# Tuning a minibinder against ArfA, mutation by mutation

ArfA is a peptidoglycan-binding protein from Mycobacterium tuberculosis, and its OmpA-like domain was the target here. The site centered on an exposed β-strand, flanked by helices and loops.

Target sequence: QSAINAVTGGPIAFGNDGASLIPADYEILNRVADKLKACPDARVTINGYTDNTGSEGINIPLSAQRAKIVADYLVARGVAGDHIATVGLGSVNPIASNATPEGRAKNRRVEIVVN

Starting minibinder, 64 residues long: LSPAERFVAYVTKKVKPGGVVVVIYNKKSSFFRAHADKAKEHFELLREYTDKRGTVYVYFRRYQ

Backbone model:
């Protein structure tokens, strides 16, 4: 798998409403923010994903919204906003089976990519 | 590869032909503007706008 997850501590999960961070996310994001502030040349792309339920017209904006929630949190923690881009990718690149509720929950996520 | 070229390669690998992606960045970032500009060379531009906060939204479709 990508070395990106080792830097970020893994994917950022979302609750059932699709737009809420869960408690474990804050610990991961605080560590990411600290690392990014310690490396002022770092630029990151934040990739949002959905599960396979819903249309592309719903999933692309939803995935972007998830990425934006993460980006806004990092900015609130002191990461420079112009060092971040967000990308809405919709339901591509599943990391677990979309056939089960548990797999779909894993696919509803954000991944942080260091450039 | 440049960071913008790596971004295009990543989208090409992860998004199927005909699939849509949106890229969102601050208009002041020349670094991420270069990503959007490179993507315009490789993908179909569907929509682009900048909101009142200076955030640029660019929608692309990977060609069939």
């Amino acid at each position: 798998q990508s070395a990106i997850n080792a830097v970020t501590g893994g994917p950022i999960a979302f609750g059932n409403d699709g737009a809420s961070l869960i408690p474990a996310d804050y610990e991961i994001l605080n560590r990411v923010a600290d690392k990014l502030k310690a490396c002022p040349d770092a630029r990151v792309t934040i990739n949002g994903y959905t599960d396979n339920t819903g249309s592309e017209g719903i999933n692309i904006p939803l995935s972007a919204q998830r990425a934006k929630i993460v980006a806004d949190y990092l900015v609130a923690r002191g990461v420079a906003g112009d060092h971040i881009a967000t990308v809405g990718l919709g339901s591509v690149n599943p990391i677990a089976s979309n056939a089960t509720p548990e797999g779909r929950a894993k696919n509803r996520r954000v991944e942080i990519v260091v450039n | 590869l440049s960071p913008a070229e790596r971004f295009v390669a990543y989208v090409t690998k992860k998004v199927k032909p005909g699939g849509v992606v949106v890229v969102i960045y601050n208009k002041k970032s020349s670094f991420f503007r270069a990503h959007a500009d490179k993507a315009k060379e490789h993908f179909e531009l569907l929509r682009e706008y900048t909101d009142k906060r200076g955030t640029v939204y660019v929608y692309f479709r990977r060609y069939q």

Every structure and effect described here was predicted by computer, not measured. In each round, a script mutated the best design so far, and only improvements were carried forward.

## Round 1: Val22→Ile

Under Val22→Ile, predicted affinity held steady. Both residues, on the binder's first strand, lay against target Ile60 and made a backbone hydrogen bond to target Gly88. The extra carbon brought no evident benefit, so valine stayed.

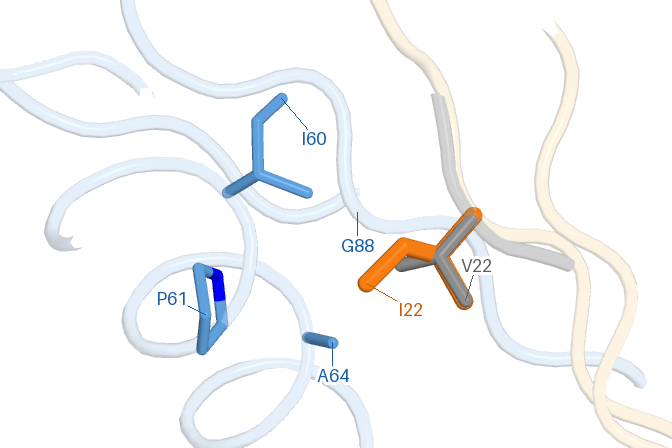
Val22→Ile beside target Ile60, Ala64 and Gly88, with the old side chain gray, the new one orange and target residues blue. These views use one predicted model apiece and draw its polar contacts as dashes; a bond that most other predictions lack is treated as absent in the text.

## Round 2: Phe7→Trp, Val20→Tyr, His35→Leu

For the Phe7→Trp, Val20→Tyr and His35→Leu variant, predicted affinity fell. Binder Trp7 still met target Val87, but Tyr20 lost valine's packing and backbone hydrogen bond with target Glu56, and Leu35 gave up a faint contact with target Asn115. These losses may explain the drop, though no single mutation could be blamed.

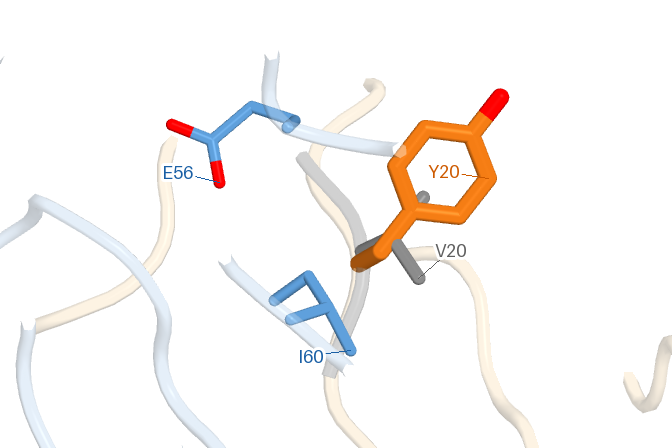
Val20→Tyr beside target Glu56 and Ile60.

## Round 3: Gly19→Val, Ile24→Gln, Phe32→Ile

Together, Gly19→Val, Ile24→Gln and Phe32→Ile appeared to compromise predicted binding severely. Beforehand, binder Gly19 had grazed target Glu56, Ile24 had paired backbones with target Thr86, and Phe32 had covered target Arg43, His83, Ile84 and Ala85. The variant could not be placed reliably on the target, leaving no new contacts to explain the result.

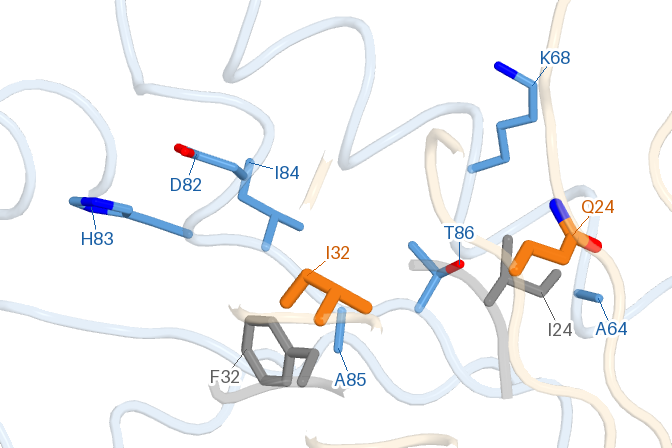
Phe32→Ile and Ile24→Gln near the target stretch from Asp82 to Thr86.

## Round 4: Tyr10→Ala

Tyr10→Ala, in the binder's first helix, favored predicted binding and was kept. Tyrosine had hydrogen-bonded to target Asn47 and Tyr49, whereas alanine made no lasting contact, so the contacts did not explain the gain. Perhaps accommodating the bulky ring cost more than its hydrogen bonds repaid.

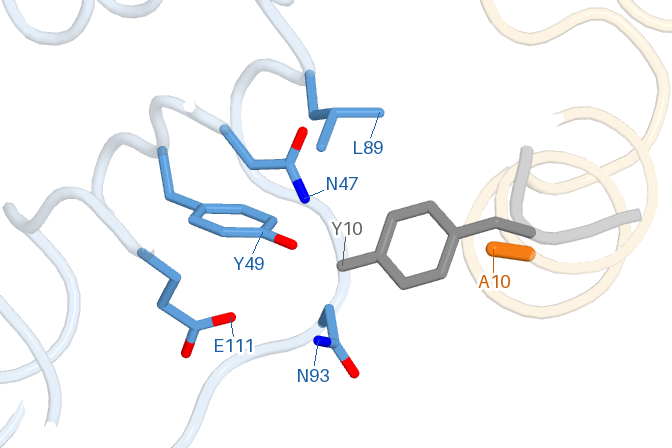
Tyr10→Ala near target Asn47, Tyr49 and Asn93.

## Round 5: Val21→Phe, Ile24→Ser, Tyr57→Trp

Under Val21→Phe, Ile24→Ser and Tyr57→Trp, predicted affinity went up, and all three were carried forward. Binder Phe21 traded packing against target Leu89 for several glancing contacts. Ser24 kept the backbone bond to target Thr86, and its small hydroxyl side chain added another hydrogen bond there.

On the binder's third strand, Trp57 lay against target Lys68, where tyrosine had found no steady partner. Binder Thr55 also hydrogen-bonded to that lysine, and binder Arg53 formed a salt bridge with target Asp72. The wider interface plausibly helped, but the mutations' shares could not be separated.

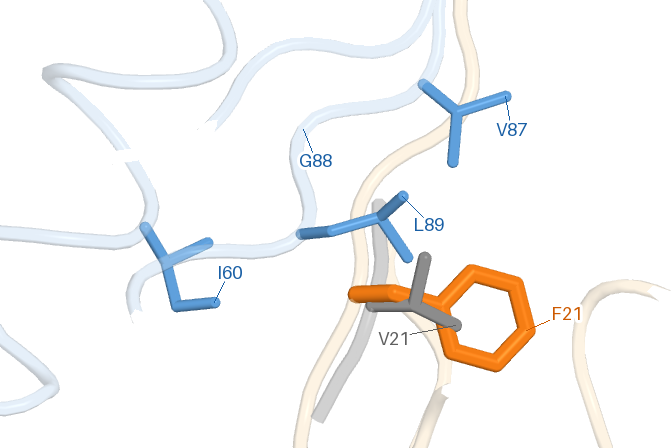
Val21→Phe near target Ile60, Val87, Gly88 and Leu89.

## Round 6: Lys14→Ser, Val22→Ile, Val23→Phe

For the Lys14→Ser, Val22→Ile and Val23→Phe variant, predicted affinity rose slightly, making it the best design so far. Binder Ser14 hydrogen-bonded to target Asn93, which lysine had only brushed. Ile22 reached target Ala64, and Phe23 covered target Ala85 and Val87, where valine had hardly engaged. The added nonpolar packing may have outweighed the loss of binder Val20's backbone bond to target Glu56.

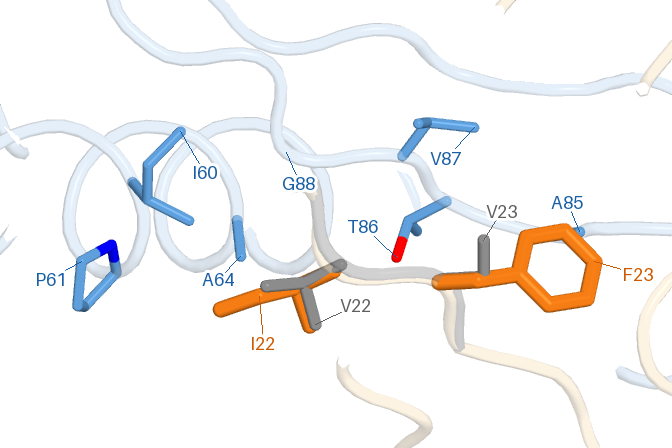
Val22→Ile and Val23→Phe near target Ile60, Ala64, Ala85 and Val87.

## Round 7: Gly19→Tyr, Ile22→His, Arg53→Glu

Gly19→Tyr, Ile22→His and Arg53→Glu appeared to weaken predicted binding. Binder Tyr19 gained packing with target Glu56 and His22 with target Pro61, but Glu53 lost the salt bridge to target Asp72. Reversing the charge opposite an aspartate was a plausible cause, although the other two mutations may have contributed.

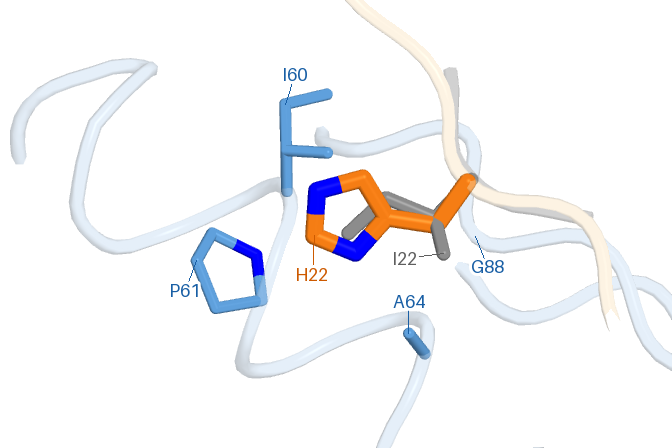
Ile22→His beside target Ile60, Pro61 and Ala64.

## Round 8: Ile22→Val

Ile22→Val had a neutral influence on predicted binding. The shorter side chain let go of target Ala64 but kept its contact with target Ile60, while binder Val20 regained its backbone bond to target Glu56. Either branched residue seemed to serve, and isoleucine stayed.

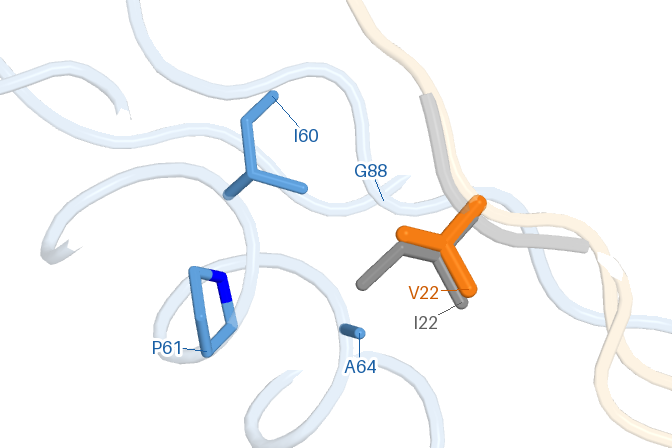
Ile22→Val beside target Ile60, Ala64 and Gly88.

## Round 9: Val20→Arg

Under Val20→Arg, computed affinity held steady. Valine had simply rested against target Glu56, and arginine added a salt bridge and a backbone hydrogen bond to it. Pairing charges means shedding water and restraining a flexible side chain, which may have canceled the benefit.

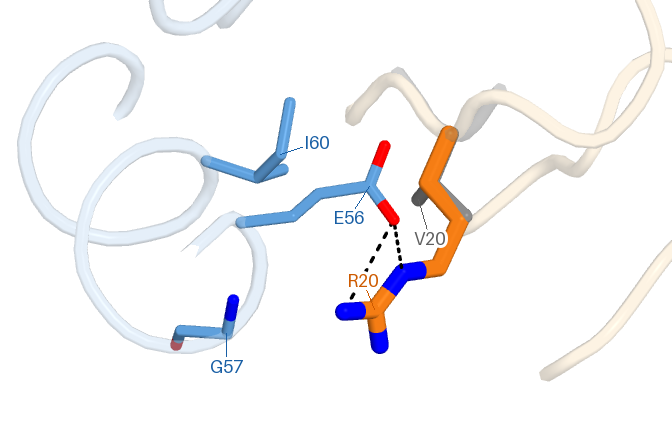
Val20→Arg beside target Glu56, Gly57 and Ile60.

## Round 10: Ser14→Lys, Ile22→Val, Ser29→Gly

For the Ser14→Lys, Ile22→Val and Ser29→Gly variant, predicted affinity stayed level. Binder Lys14 replaced a hydrogen bond to target Asn93 with packing, Val22 preserved isoleucine's contacts, and Gly29, in a loop, lost a hydrogen bond to the backbone of target Asp82. Neither serine seemed essential in this combination.

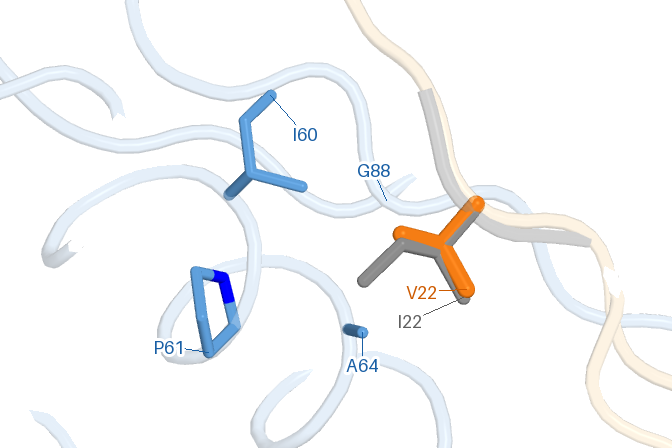
Ile22→Val near target Ile60, Pro61 and Ala64.

## Round 11: Arg6→Gln, Gly19→Asn, Ile22→Gln

Arg6→Gln, Gly19→Asn and Ile22→Gln appeared neutral for predicted binding. Binder positions 6 and 19 had little contact before or after. Gln22 lost packing with target Ile60 but kept the backbone pairing with target Gly88 and added a side-chain hydrogen bond to that backbone, possibly compensating.

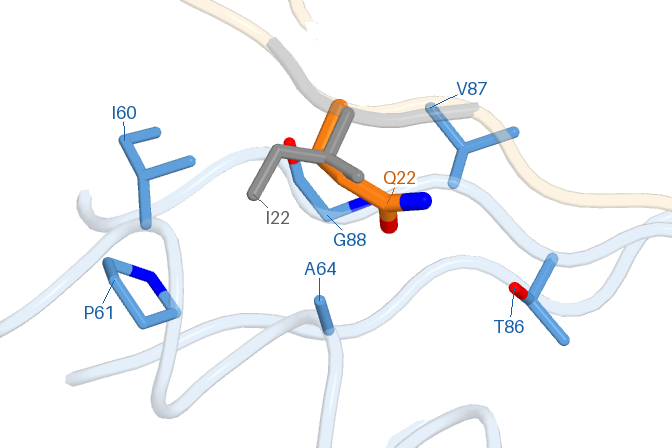
Ile22→Gln near target Ile60, Ala64 and Gly88.

## Round 12: Phe7→Trp

Phe7→Trp, in the binder's first helix, had no clear influence on modelled binding. Both rings leaned on target Val87, and the larger one found no new partner. This hinted that the drop in round 2 came from the other mutations, although the surrounding design had since changed.

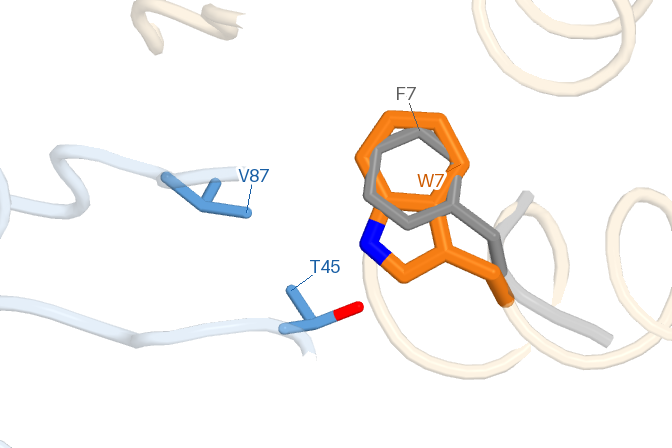
Phe7→Trp beside target Thr45 and Val87.

## Round 13: Ser14→Thr, Val20→Arg, Arg62→Lys

Under Ser14→Thr, Val20→Arg and Arg62→Lys, predicted affinity was about unchanged. Binder Thr14 swapped the hydrogen bond to target Asn93 for packing with target Val92, and position 62 remained off the interface. Arg20 again formed a salt bridge with target Glu56, again with no net gain.

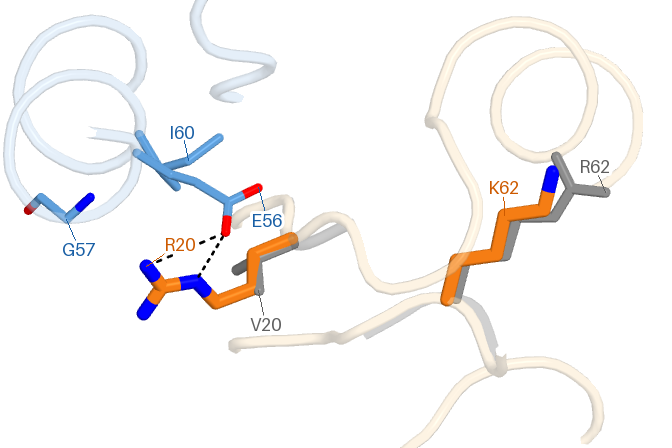
Val20→Arg and Arg62→Lys, shown with target Glu56, Gly57 and Ile60.

## Round 14: Asn26→Lys

For the Asn26→Lys variant, predicted affinity stayed level with the best design so far. Like asparagine, this first-strand lysine sat against target Gly81 and Asp82, forming no salt bridge despite its charge. Binder Thr55 lost its hydrogen bond to target Lys68 at no apparent cost.

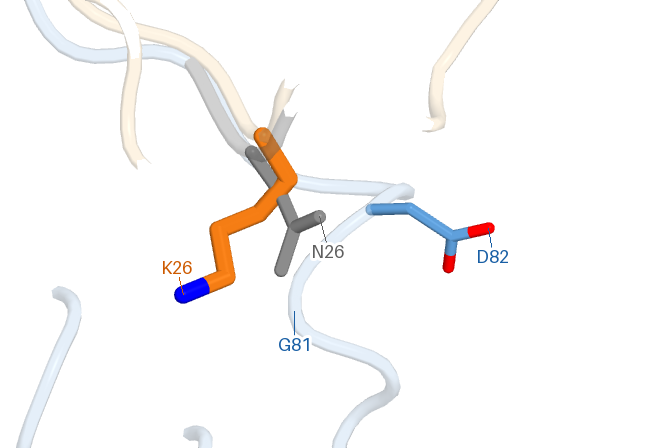
Asn26→Lys beside target Gly81 and Asp82.

## Round 15: Ser24→Gln, Lys28→Arg, Phe32→Trp

Ser24→Gln, Lys28→Arg and Phe32→Trp appeared to compromise predicted binding. Binder Gln24 kept serine's bonds to target Thr86, and position 28 stayed out of steady contact. Trp32 reached target Val44 and Thr45 and hydrogen-bonded to the backbone of target Asp82, but left target Asn115. Binder Asn26, Ser29 and Thr55 also lost contacts, suggesting that the bulkier side chains shifted the fit.

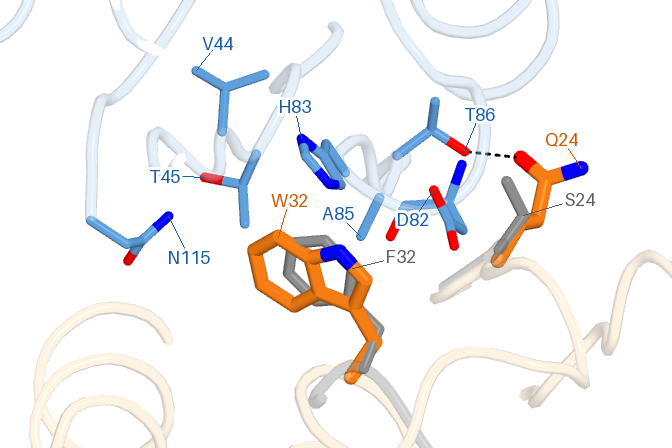
Phe32→Trp and Ser24→Gln near target Val44, Asp82 and Thr86.

## Round 16: Phe32→Trp, Thr55→Asp, Trp57→Asp

Phe32→Trp, Thr55→Asp and Trp57→Asp together had a neutral influence on predicted binding. Binder Trp32 retained all of phenylalanine's partners and added more, while Ser24 lost its side-chain bond to target Thr86. Asp55 gave up the hydrogen bond to target Lys68, but Asp57 replaced ring packing on that lysine with a salt bridge. Lysine's hydrocarbon stem and charged tip can suit either kind of partner.

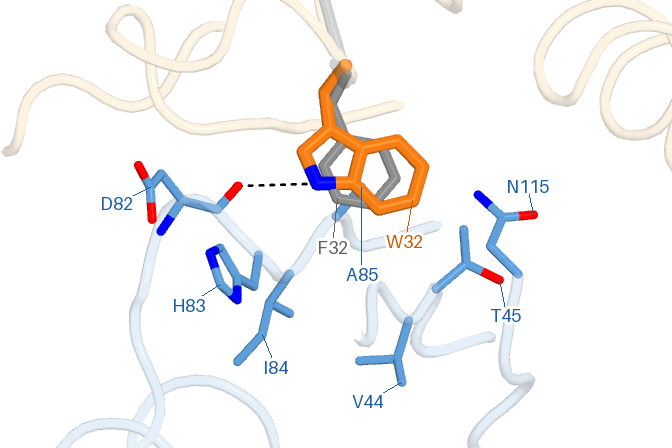
Phe32→Trp among target Val44, Asp82, His83 and Asn115.

## Round 17: Val20→Arg, Ser24→Phe, Phe32→His

Under Val20→Arg, Ser24→Phe and Phe32→His, predicted affinity went down. Binder Arg20 paired with target Glu56, as it had when neutral alone, so suspicion fell on the other two. Phe24 pressed against target Ala64 and Lys68, while binder Ile22 lost target Ala64 and binder Arg53 lost its salt bridge, possibly through crowding. His32 hydrogen-bonded to target Val44 and Asn115 but no longer lay against target Arg43.

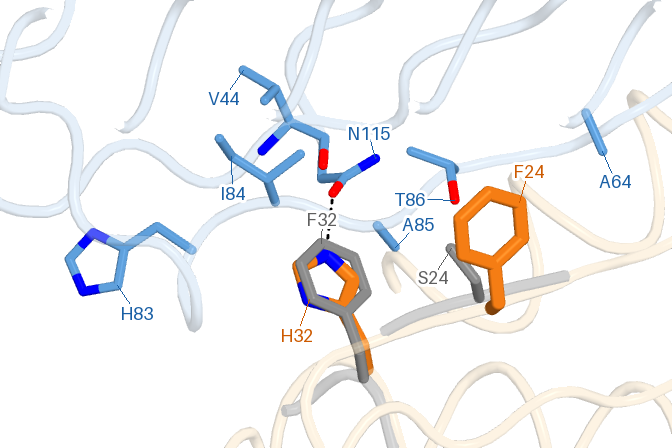
Phe32→His and Ser24→Phe near target Val44, Ala64, Thr86 and Asn115.

## The final design

The best design overall came from round 6, and its predicted binding was far better than the start's. It carried Tyr10→Ala, Lys14→Ser, Val21→Phe, Val22→Ile, Val23→Phe, Ile24→Ser and Tyr57→Trp.

Final sequence: LSPAERFVAAVTKSVKPGGVFIFSYNKKSSFFRAHADKAKEHFELLREYTDKRGTVWVYFRRYQ

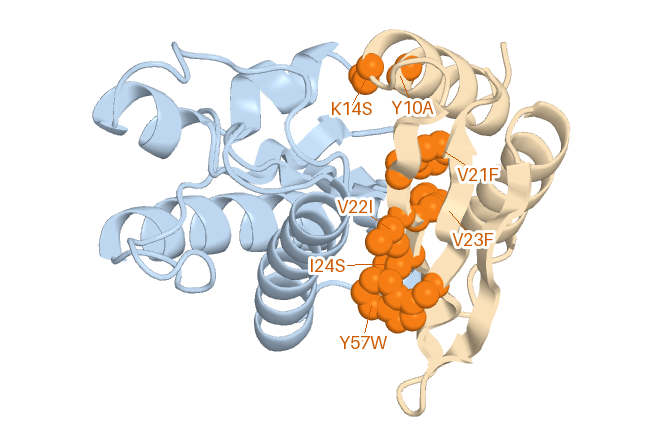
The final complex, with the target pale blue, the binder pale orange and side chains that differ from the start as orange spheres.

## What ArfA wants from a binder

The predictions favored a binder strand paired with the target's, through backbone hydrogen bonds from position 22 to target Gly88 and from position 24 to target Thr86. Valine or isoleucine suited position 22, and glutamine was tolerated in one combination. A small serine at 24 and a phenylalanine at 23, covering target Ala85 and Val87, each belonged to an improving set.

Around that strand, they favored alanine over tyrosine at binder position 10, an aromatic ring at 7 against target Val87, and a large aromatic at 32 over target His83, Ile84 and Ala85. Along the target's helix, they favored binder Arg53 opposite target Asp72, plus a partner for target Lys68 at position 57, either aromatic or acidic.

The predictions argued against glutamine or phenylalanine at binder position 24, isoleucine or histidine at 32, tyrosine at 20 and glutamate at 53, though each was tried only alongside other mutations. Extra contacts were no guarantee of progress: a new salt bridge to target Glu56 left predicted binding level, while removing a hydrogen-bonded tyrosine improved it.